The surface this antibody Fv covers is mostly helical and strongly polar, lined with lysine, arginine and glutamine, with an acidic patch to one side. It belongs to a spore coat protein from Cytobacillus.

Target: MSQRLNEKELDAVIDILKDVVNVHKTLFDDLRPMQEENPNHQMFLLQKEKVEFYQTIIQKLNQQHRKVN

Starting design: VH: QVQLVQSGAELKKPGASVKLSCKASGYTFTDHFISWVKQATGQGLEWIGEIDPEDGEAYYNEKFKGRATLTADKSTSTAYMELRSLRSEDSAVYFCARLGFLDAMDIWGTGTTVTVSS VL: DIQMTQSPSSLSASVGDRVTITCKASDHIKGFLAWYQQKPGQAPRLLISGAKFLDTGVPSRFSGSGTGKDYTLTISSLQPEDFATYYCQQVRRLPATFGGGTKVEIK

Backbone model:
């Protein structure tokens, strides 16, 4: 049995990931003043890492998806 | 500070080629696609193509395929667009842009004006 | 290729007005739509990613909505700095086509 996502399933995964990244991005932006006061602010760095990680996944999935003819 | 710095204005004759540069700084160059966009004077935006700097794979608008070549140099964090066989209708401002969240162009270069006249 | 039909091509409005700009895609784009603002002599500026997600630093009077083929940019209370040209772009499929633009002018 193939474990590949079909187009509808891939769209659904990407939709979930959009919302996840936006949550972390919002927290990341809200914490920026605290990071400016403390460059090692742990919660800010965690949100930044989450944004980067999930955004990378979305980019890979989206690029793969958008190139299909 | 994330930015894309584009090369200076170009004046060319019909039939010539031009190679535009787009130098990235303030982020990891290979993490983001670079797109190229044409805007003729007083006109809208036209997508030319995009490149993955990680592996150099490029994708083109069919309108420009065969005349445009996109490349990226990882060692200098610089993307390039070469446009061959220039015509007067190629006179435009050319932008590079970085793809960010959901493939939106979140950082734009300042543009390079190309003028093609005989 | 997915064509983007943006309307209106231009509009005149006063400071404080609610402005609505629409883009219609020729095929479903699943919210893979961005909105940009461009002032004369400048590069475009990203306003909205994913049809509805406001970019960092963009004023909250800007909002986006839509699904499928039909998308809307709304400026709830137009400010003097909002007189510009606005573009949508679909990024679901290559080529990543732009709408024709909407010039927002002072009345």
């Amino acid at each position: 049995m193939s474990q590949r996502l079909n187009e509808k399933e891939l769209d659904a995964v990407i939709d979930i990931l959009k919302d996840v990244v936006n949550v972390h991005k919002t927290l990341f932006d809200d914490l920026r003043p605290m990071q400016e006061e403390n460059p090692n602010h742990q919660m800010f760095l965690l949100q930044k890492e989450k944004v980067e990680f999930y955004q990378t996944i979305i980019q890979k999935l989206n690029q793969q998806h958008r190139k299909v003819n | 500070q994330v930015q894309l710095v584009q090369s200076g204005a170009e004046l060319k004759k019909p039939g010539a080629s031009v190679k535009l540069s787009c130098k990235a700084s303030g982020y990891t160059f290979t993490d983001h696609f670079i797109s190229w966009v044409k805007q003729a004077t007083g006109q809208g935006l036209e997508w030319i193509g995009e490149i993955d700097p990680e592996d150099g794979e490029a994708y083109y608008n069919e309108k420009f395929k065969g005349r445009a070549t996109l490349t990226a140099d990882k060692s200098t964090s610089t993307a390039y667009m070469e446009l061959r066989s220039l015509r007067s209708e190629d006179s435009a401002v050319y932008f590079c842009a970085r793809l960010g969240f959901l493939d939106a162009m979140d950082i734009w270069g300042t543009g390079t004006t190309v003028t093609v006249s005989s | 290729d997915i064509q983007m039909t943006q309307s209106p091509s231009s509009l005149s409005a006063s400071v404080g007005d609610r402005v609505t700009i629409t883009c219609k895609a020729s095929d479903h784009i699943k919210g893979f739509l961005a909105w940009y603002q461009q002032k004369p002599g400048q590069a475009p500026r990203l306003l909205i990613s994913g049809a509805k997600f406001l970019d960092t630093g963009v004023p909250s009077r800007f909002s986006g909505s839509g699904t499928g083929k039909d998308y809307t940019l709304t400026i709830s209370s137009l400010q003097p700095e909002d007189f510009a040209t606005y573009y949508c772009q679909q990024v679901r499929r290559l080529p990543a086509t732009f709408g024709g633009g909407t010039k927002v002018e002072i009345k």

Every structure here is computed, and every change in binding reflects a model's assessment of the interface, not a measurement. Binder residues are marked HC (heavy chain) or LC (light chain) and numbered sequentially along each chain; unmarked residues are the target's. Each design is compared with the parent, the best design so far.

## Lysine at LC 94

Does lysine in place of LC Leu94 help, hurt or make no difference? It is predicted to be neutral, so the parent stays. In CDR-L3, leucine rests against Arg66 and shares a backbone hydrogen bond with it. Lysine gives up the packing but still bonds to that backbone, while gains and losses elsewhere may cancel.

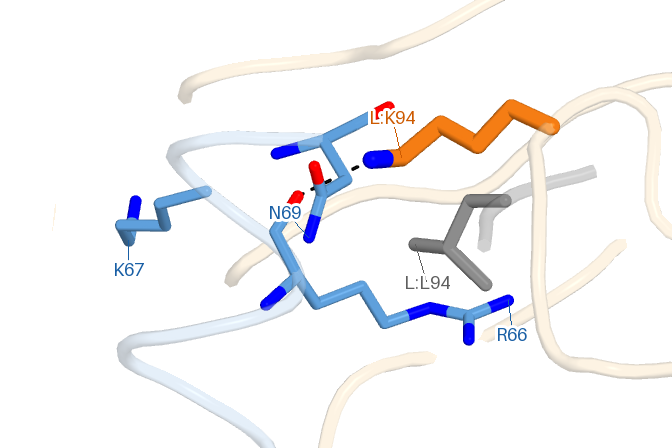
Lysine in place of LC Leu94 near Arg66, Lys67 and Asn69, with the old side chain gray, the new one orange and target residues blue. Throughout, dashed lines are the polar contacts of just the one model drawn; the text counts only contacts that most of the models share.

## Threonine at HC 103

With threonine in place of HC Asp103, is binding more or less avid? Far less, the model predicts. This CDR-H3 aspartate forms a salt bridge with Arg66 and hydrogen bonds with Asn62 and Gln63. Uncharged threonine cannot supply the bridge, a possible reason why the design finds no reliable pose.

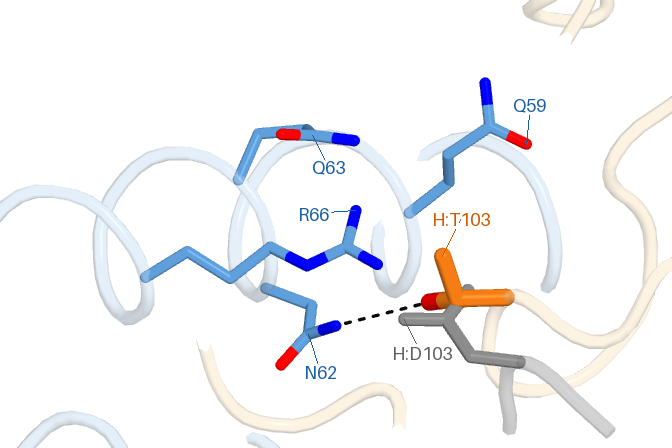
Threonine in place of HC Asp103, with Asn62, Gln63 and Arg66.

## Proline at HC 103

And proline in place of HC Asp103: tighter, looser or the same? Looser, by prediction, again with an uncertain pose. Proline lacks aspartate's charge and hydrogen-bonding side chain, which this parent seems to rely on.

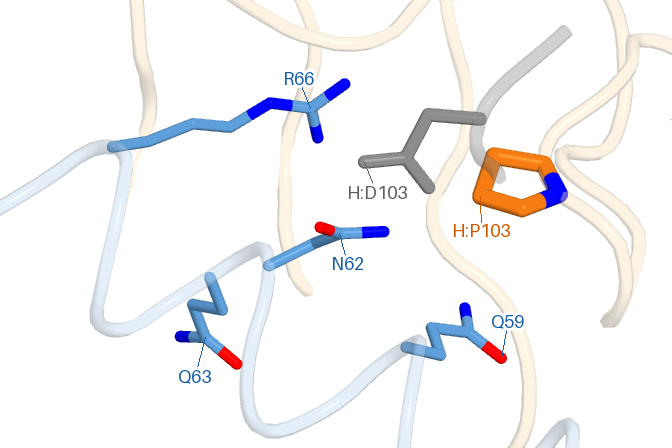
Proline in place of HC Asp103, with Asn62, Gln63 and Arg66.

## Leucine at LC 52

Does leucine in place of LC Lys52 help or hurt? It hurts the prediction badly, leaving no dependable pose. This CDR-L2 lysine only grazes Asp19, so its contacts don't explain the drop.

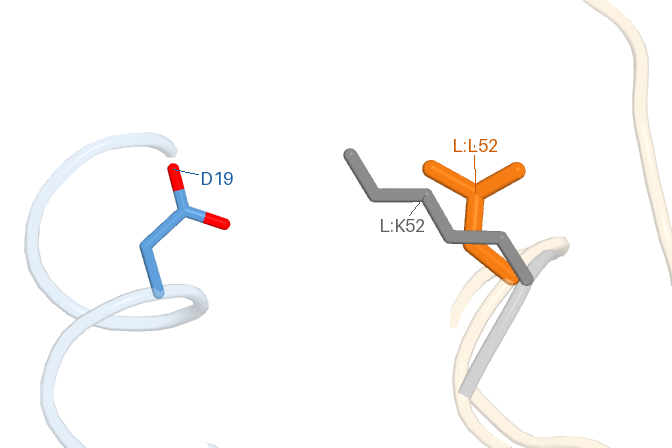
Leucine in place of LC Lys52 near Asp19, overlaid on the parent's pose.

## HC 50 and 103, LC 93 and 96

Is binding more or less avid with leucine in place of HC Glu50, glutamine in place of both HC Asp103 and LC Arg93, and tyrosine in place of LC Ala96? Far less in the model, which cannot settle on a pose. Both salt bridges to Arg66 go, as does LC Arg93's to Glu7, and tyrosine adds bulk beside Arg66. No single mutation can be blamed.

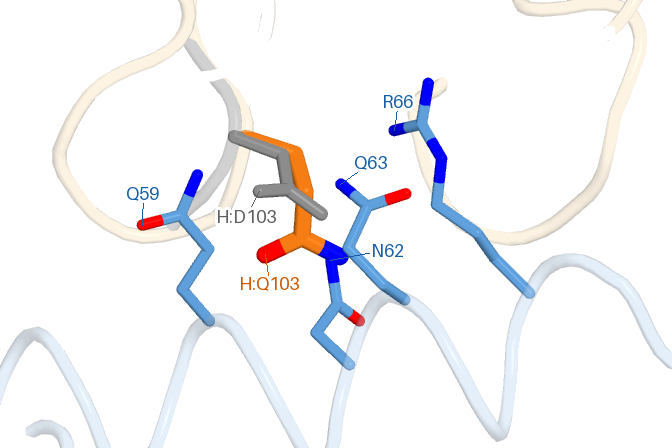
Glutamine in place of HC Asp103 near Asn62, Gln63 and Arg66, overlaid on the parent's pose.

## LC 32, 54, 91 and 94

What is the verdict on glycine in place of LC Phe32, alanine for LC Leu54, leucine for LC Val91 and glutamate for LC Leu94? Much looser predicted binding, with no trustworthy pose. Glycine removes a ring lying against Ile14, Lys18 and Asn62. LC 91 and 94 both hydrogen-bond to Arg66 through their backbones in the parent, while LC 54 only brushes Lys25. The effects cannot be separated.

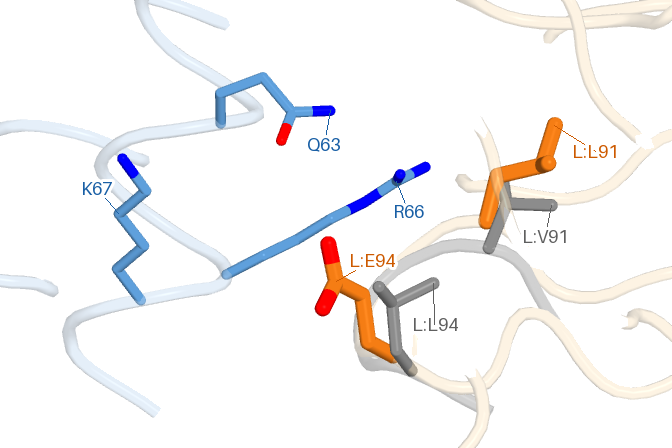
Glutamate in place of LC Leu94 and leucine in place of LC Val91, with Gln63, Arg66 and Lys67.

## Asparagine at LC 94

Does asparagine in place of LC Leu94 help or hurt? It is predicted to hurt greatly, and the pose becomes unreliable. Leucine and lysine both offer a stretch of hydrocarbon beside Arg66; short, polar asparagine may offer too little.

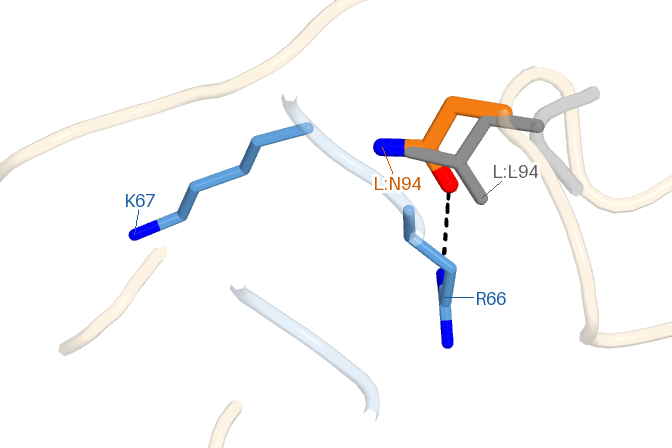
Asparagine in place of LC Leu94, with Arg66 and Lys67.

## HC 103 with LC 31, 94 and 96

Is binding more or less avid with threonine in place of HC Asp103, lysine in place of LC Leu94, and serine in place of both LC Gly31 and LC Ala96? More avid, says the prediction, and this becomes the parent.

Threonine keeps only packing against Arg66, but LC Lys94 now touches Asn69 and hydrogen-bonds to the backbones of Arg66 and Asn69. Like their predecessors, the serines only skim Lys18 and Arg66. The backbones of HC Asp31 and HC Phe33 gain bonds to Gln63. Alone, the threonine hurt and the lysine was neutral, so the credit goes to the combination.

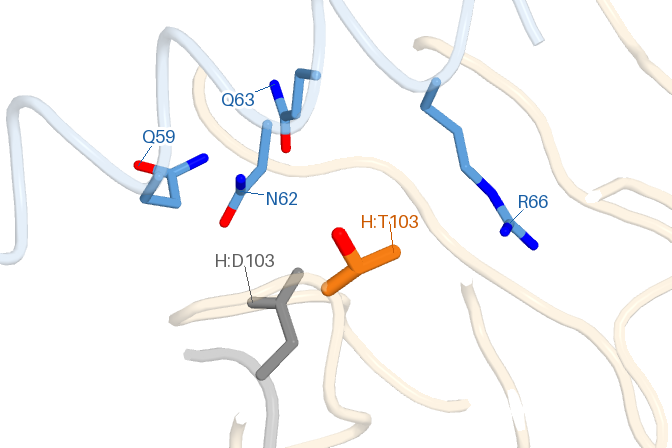
Threonine in place of HC Asp103, with Gln59, Asn62, Gln63 and Arg66.

## HC 33, 99 and 103, LC 53

Tighter or looser with glycine in place of HC Phe33, alanine for HC Leu99, tyrosine for HC Thr103 and leucine for LC Phe53? Far looser in the model, with no clear pose. One lost ring covered Gln63, Arg66 and Lys67, the other Lys18, Val21 and Asn22. Near Arg66, a lightly touching leucine shrinks and threonine grows. Lost packing is a plausible cause, though nothing isolates it.

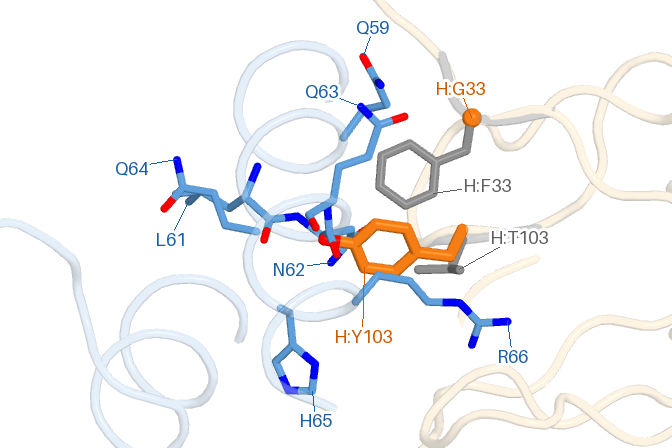
Tyrosine in place of HC Thr103 and glycine in place of HC Phe33 near Gln63 and Arg66, overlaid on the parent's pose.

## Tryptophan at LC 92

Does tryptophan in place of LC Arg92 help or hurt? It hurts predicted binding. The CDR-L3 arginine forms salt bridges with Glu7 and Asp11 and a hydrogen bond with His65. Tryptophan merely leans on Asp11 and His65, suggesting that this acidic patch prefers charge to bulk.

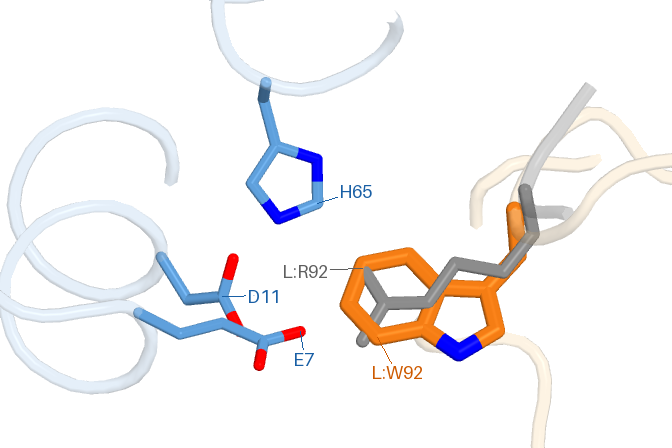
Tryptophan in place of LC Arg92, with Glu7, Asp11 and His65.

## Asparagine at LC 52

Is binding more or less avid with asparagine in place of LC Lys52? More avid by prediction, and the mutation is kept. Lysine just brushes Asn22 in this parent, asparagine makes no steady contact, and a few contacts with Lys67 and His65 disappear elsewhere, so contacts don't explain the gain. Given leucine's earlier result, this exposed position may prefer polar residues.

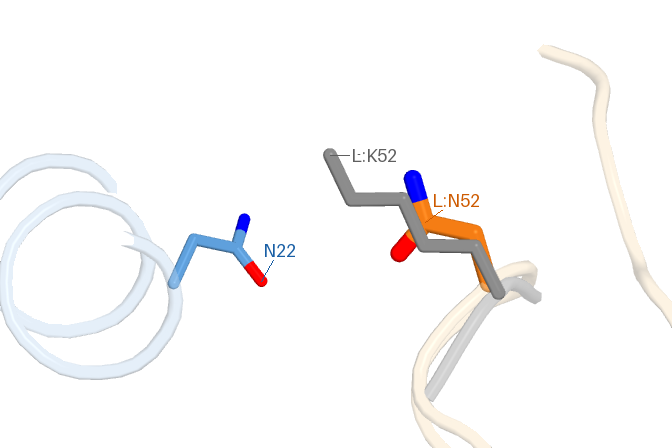
Asparagine in place of LC Lys52, with Asn22.

## Aspartate at HC 100

Tighter, looser or the same with aspartate in place of HC Gly100? Tighter in the model, making this the new parent. Glycine hardly touches Gln59, and aspartate has no lasting target contact. Next door, however, HC Phe101 gains packing against Gln59 and a backbone hydrogen bond to Asn62, while some packing elsewhere is lost. Replacing flexible glycine may steady CDR-H3.

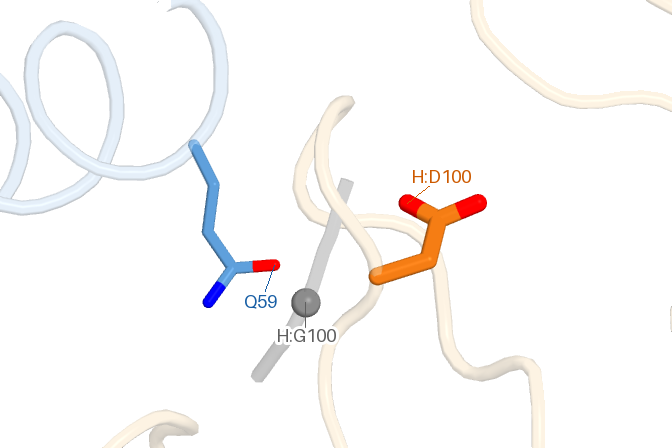
Aspartate in place of HC Gly100, with Gln59.

## Phenylalanine at HC 59

Does phenylalanine in place of HC Tyr59 help or hurt? Neither, by prediction, and it is not kept. The CDR-H2 ring still lies against Lys67, so tyrosine's hydrogen bond to that residue appears dispensable.

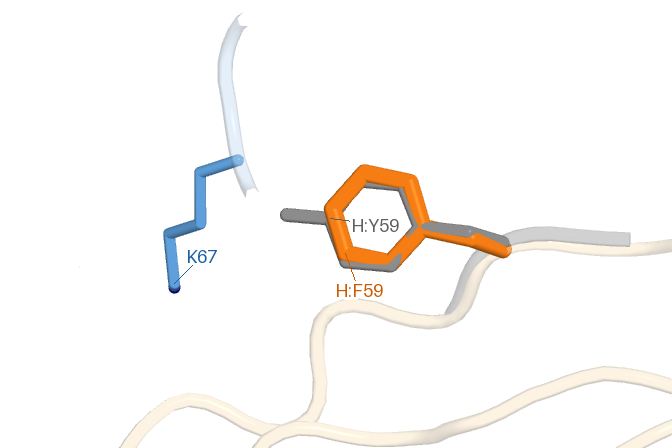
Phenylalanine in place of HC Tyr59, with Lys67.

## Isoleucine at HC 102

With isoleucine in place of HC Leu102, is binding more or less avid? Far less, the model predicts. Both side chains touch Lys18, so contacts give no explanation. Isoleucine branches closer to the backbone, which may not suit this part of CDR-H3.

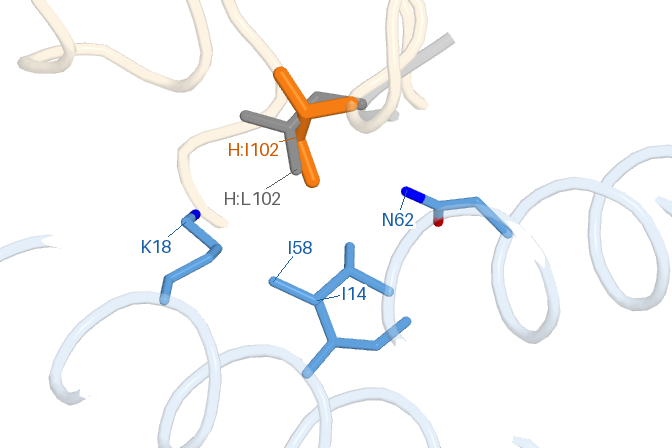
Isoleucine in place of HC Leu102, with Ile14, Lys18, Ile58 and Asn62.

## HC 31 and 102, LC 50 and 96

What is the verdict on glutamate in place of HC Asp31, arginine for HC Leu102, tyrosine for LC Gly50 and lysine for LC Ser96? Much looser predicted binding, without a convincing pose. In the parent, HC 31 bonds through its backbone to Gln59 and Gln63, and LC 50 to Lys18. The new positive charges beside Lys18 and Arg66 could repel, and tyrosine could crowd Lys18, but these causes remain entangled.

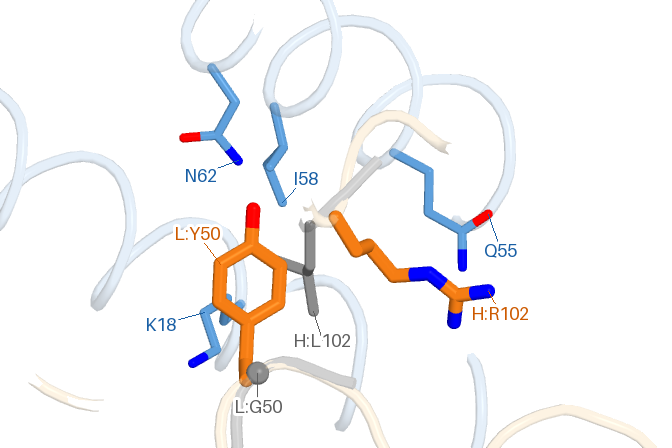
Arginine in place of HC Leu102 and tyrosine in place of LC Gly50 near Lys18 and Ile58, overlaid on the parent's pose.

## Alanine at LC 96

Does alanine in place of LC Ser96 help or hurt? It is predicted to be neutral, so serine stays. Both only graze Arg66, suggesting that the hydroxyl adds little.

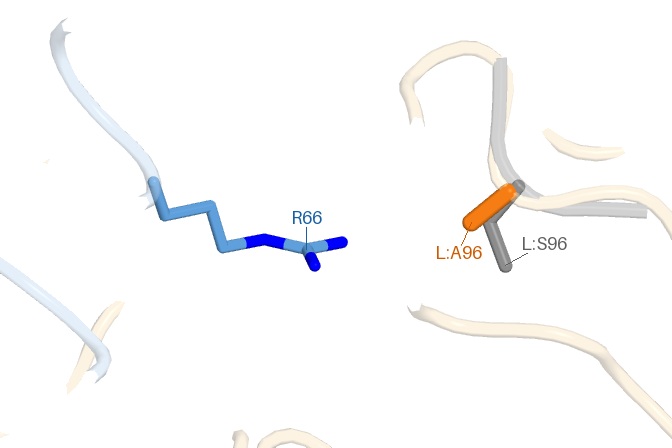
Alanine in place of LC Ser96, with Arg66.

## Aspartate at HC 103

Is binding more or less avid with aspartate in place of HC Thr103? About equally avid in the model, and threonine stays. Aspartate restores the salt bridge to Arg66 and adds contact with Asn62. What seemed vital at the start looks optional now, perhaps because other contacts hold the pose.

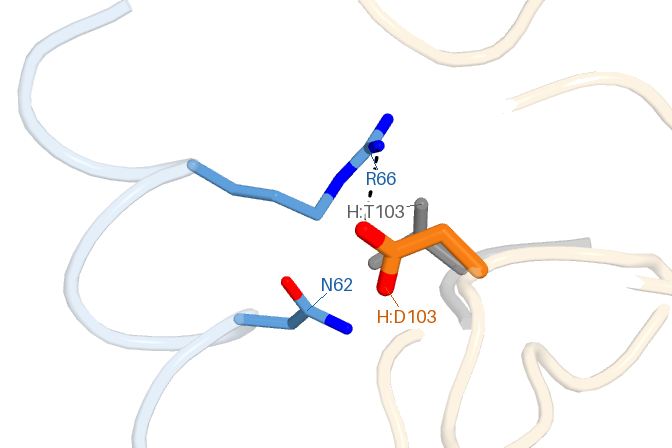
Aspartate in place of HC Thr103, with Asn62 and Arg66.

## HC 57 with LC 53, 91 and 92

Tighter or looser with tyrosine in place of HC Glu57, leucine for LC Phe53, isoleucine for LC Val91 and lysine for LC Arg92? Far looser, by prediction. Tyrosine trades a salt bridge with Lys67 for packing, and HC Tyr59 loses its packing there. Leucine touches Lys18 and Asn22 instead of Val21 and Lys25. Isoleucine retains the backbone bond to Arg66, and lysine the bridges to Glu7 and Asp11. Which mutation costs most is unresolved.

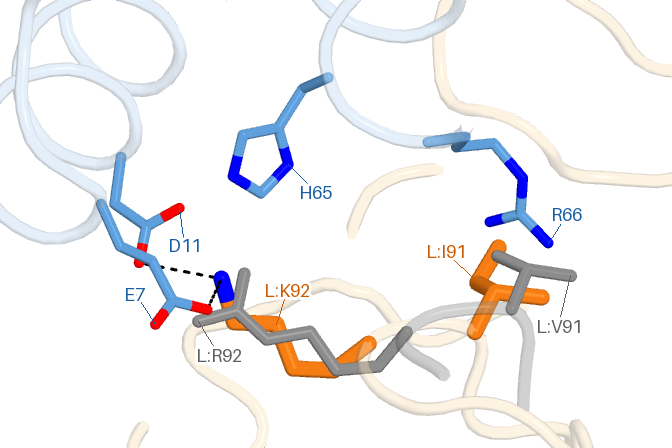
Lysine in place of LC Arg92 and isoleucine in place of LC Val91, with Glu7, Asp11, His65 and Arg66.

## What the target wants

The best design carries HC Asp100 and HC Thr103 with LC Ser31, LC Asn52, LC Lys94 and LC Ser96. It is predicted to bind far better than the start, with moderate confidence in its interface.

Final design: VH: QVQLVQSGAELKKPGASVKLSCKASGYTFTDHFISWVKQATGQGLEWIGEIDPEDGEAYYNEKFKGRATLTADKSTSTAYMELRSLRSEDSAVYFCARLDFLTAMDIWGTGTTVTVSS VL: DIQMTQSPSSLSASVGDRVTITCKASDHIKSFLAWYQQKPGQAPRLLISGANFLDTGVPSRFSGSGTGKDYTLTISSLQPEDFATYYCQQVRRKPSTFGGGTKVEIK

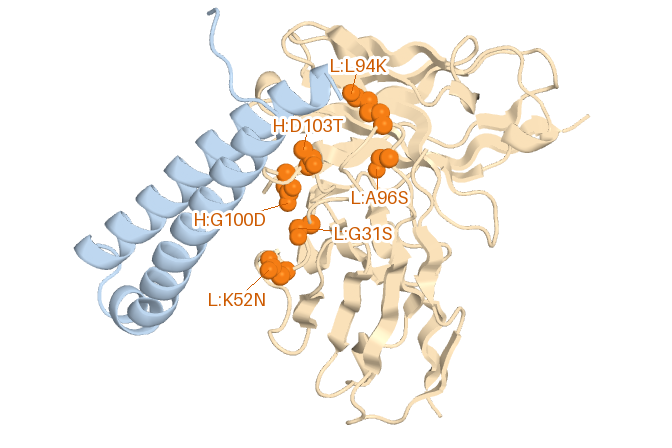
The final complex, with the target pale blue, the binder pale orange and side chains that differ from the start as orange spheres.

The predictions favor matching the target's charges. Arg66 is the hub, met by acidic HC Glu50, packing from HC 33, 99 and 103, and hydrogen bonds from LC 91 and 94. Lys67 pairs with acids at HC 52, 55 and 57 and a ring at HC 59. Glu7 and Asp11 call for positive charge at LC 92, backed by LC Arg93.

They also favor leucine at HC 102 against Lys18, lysine or leucine at LC 94, asparagine at LC 52 and aspartate at HC 100. The rings at HC 33, HC 101 and LC 53 supply packing along the helices, though none was tested alone. HC 103 takes threonine or aspartate in the improved design, but threonine needs the accompanying mutations.

The models disfavor tryptophan at LC 92, isoleucine at HC 102, proline at HC 103, asparagine at LC 94 and leucine at LC 52, along with combinations that strip away rings or salt bridges.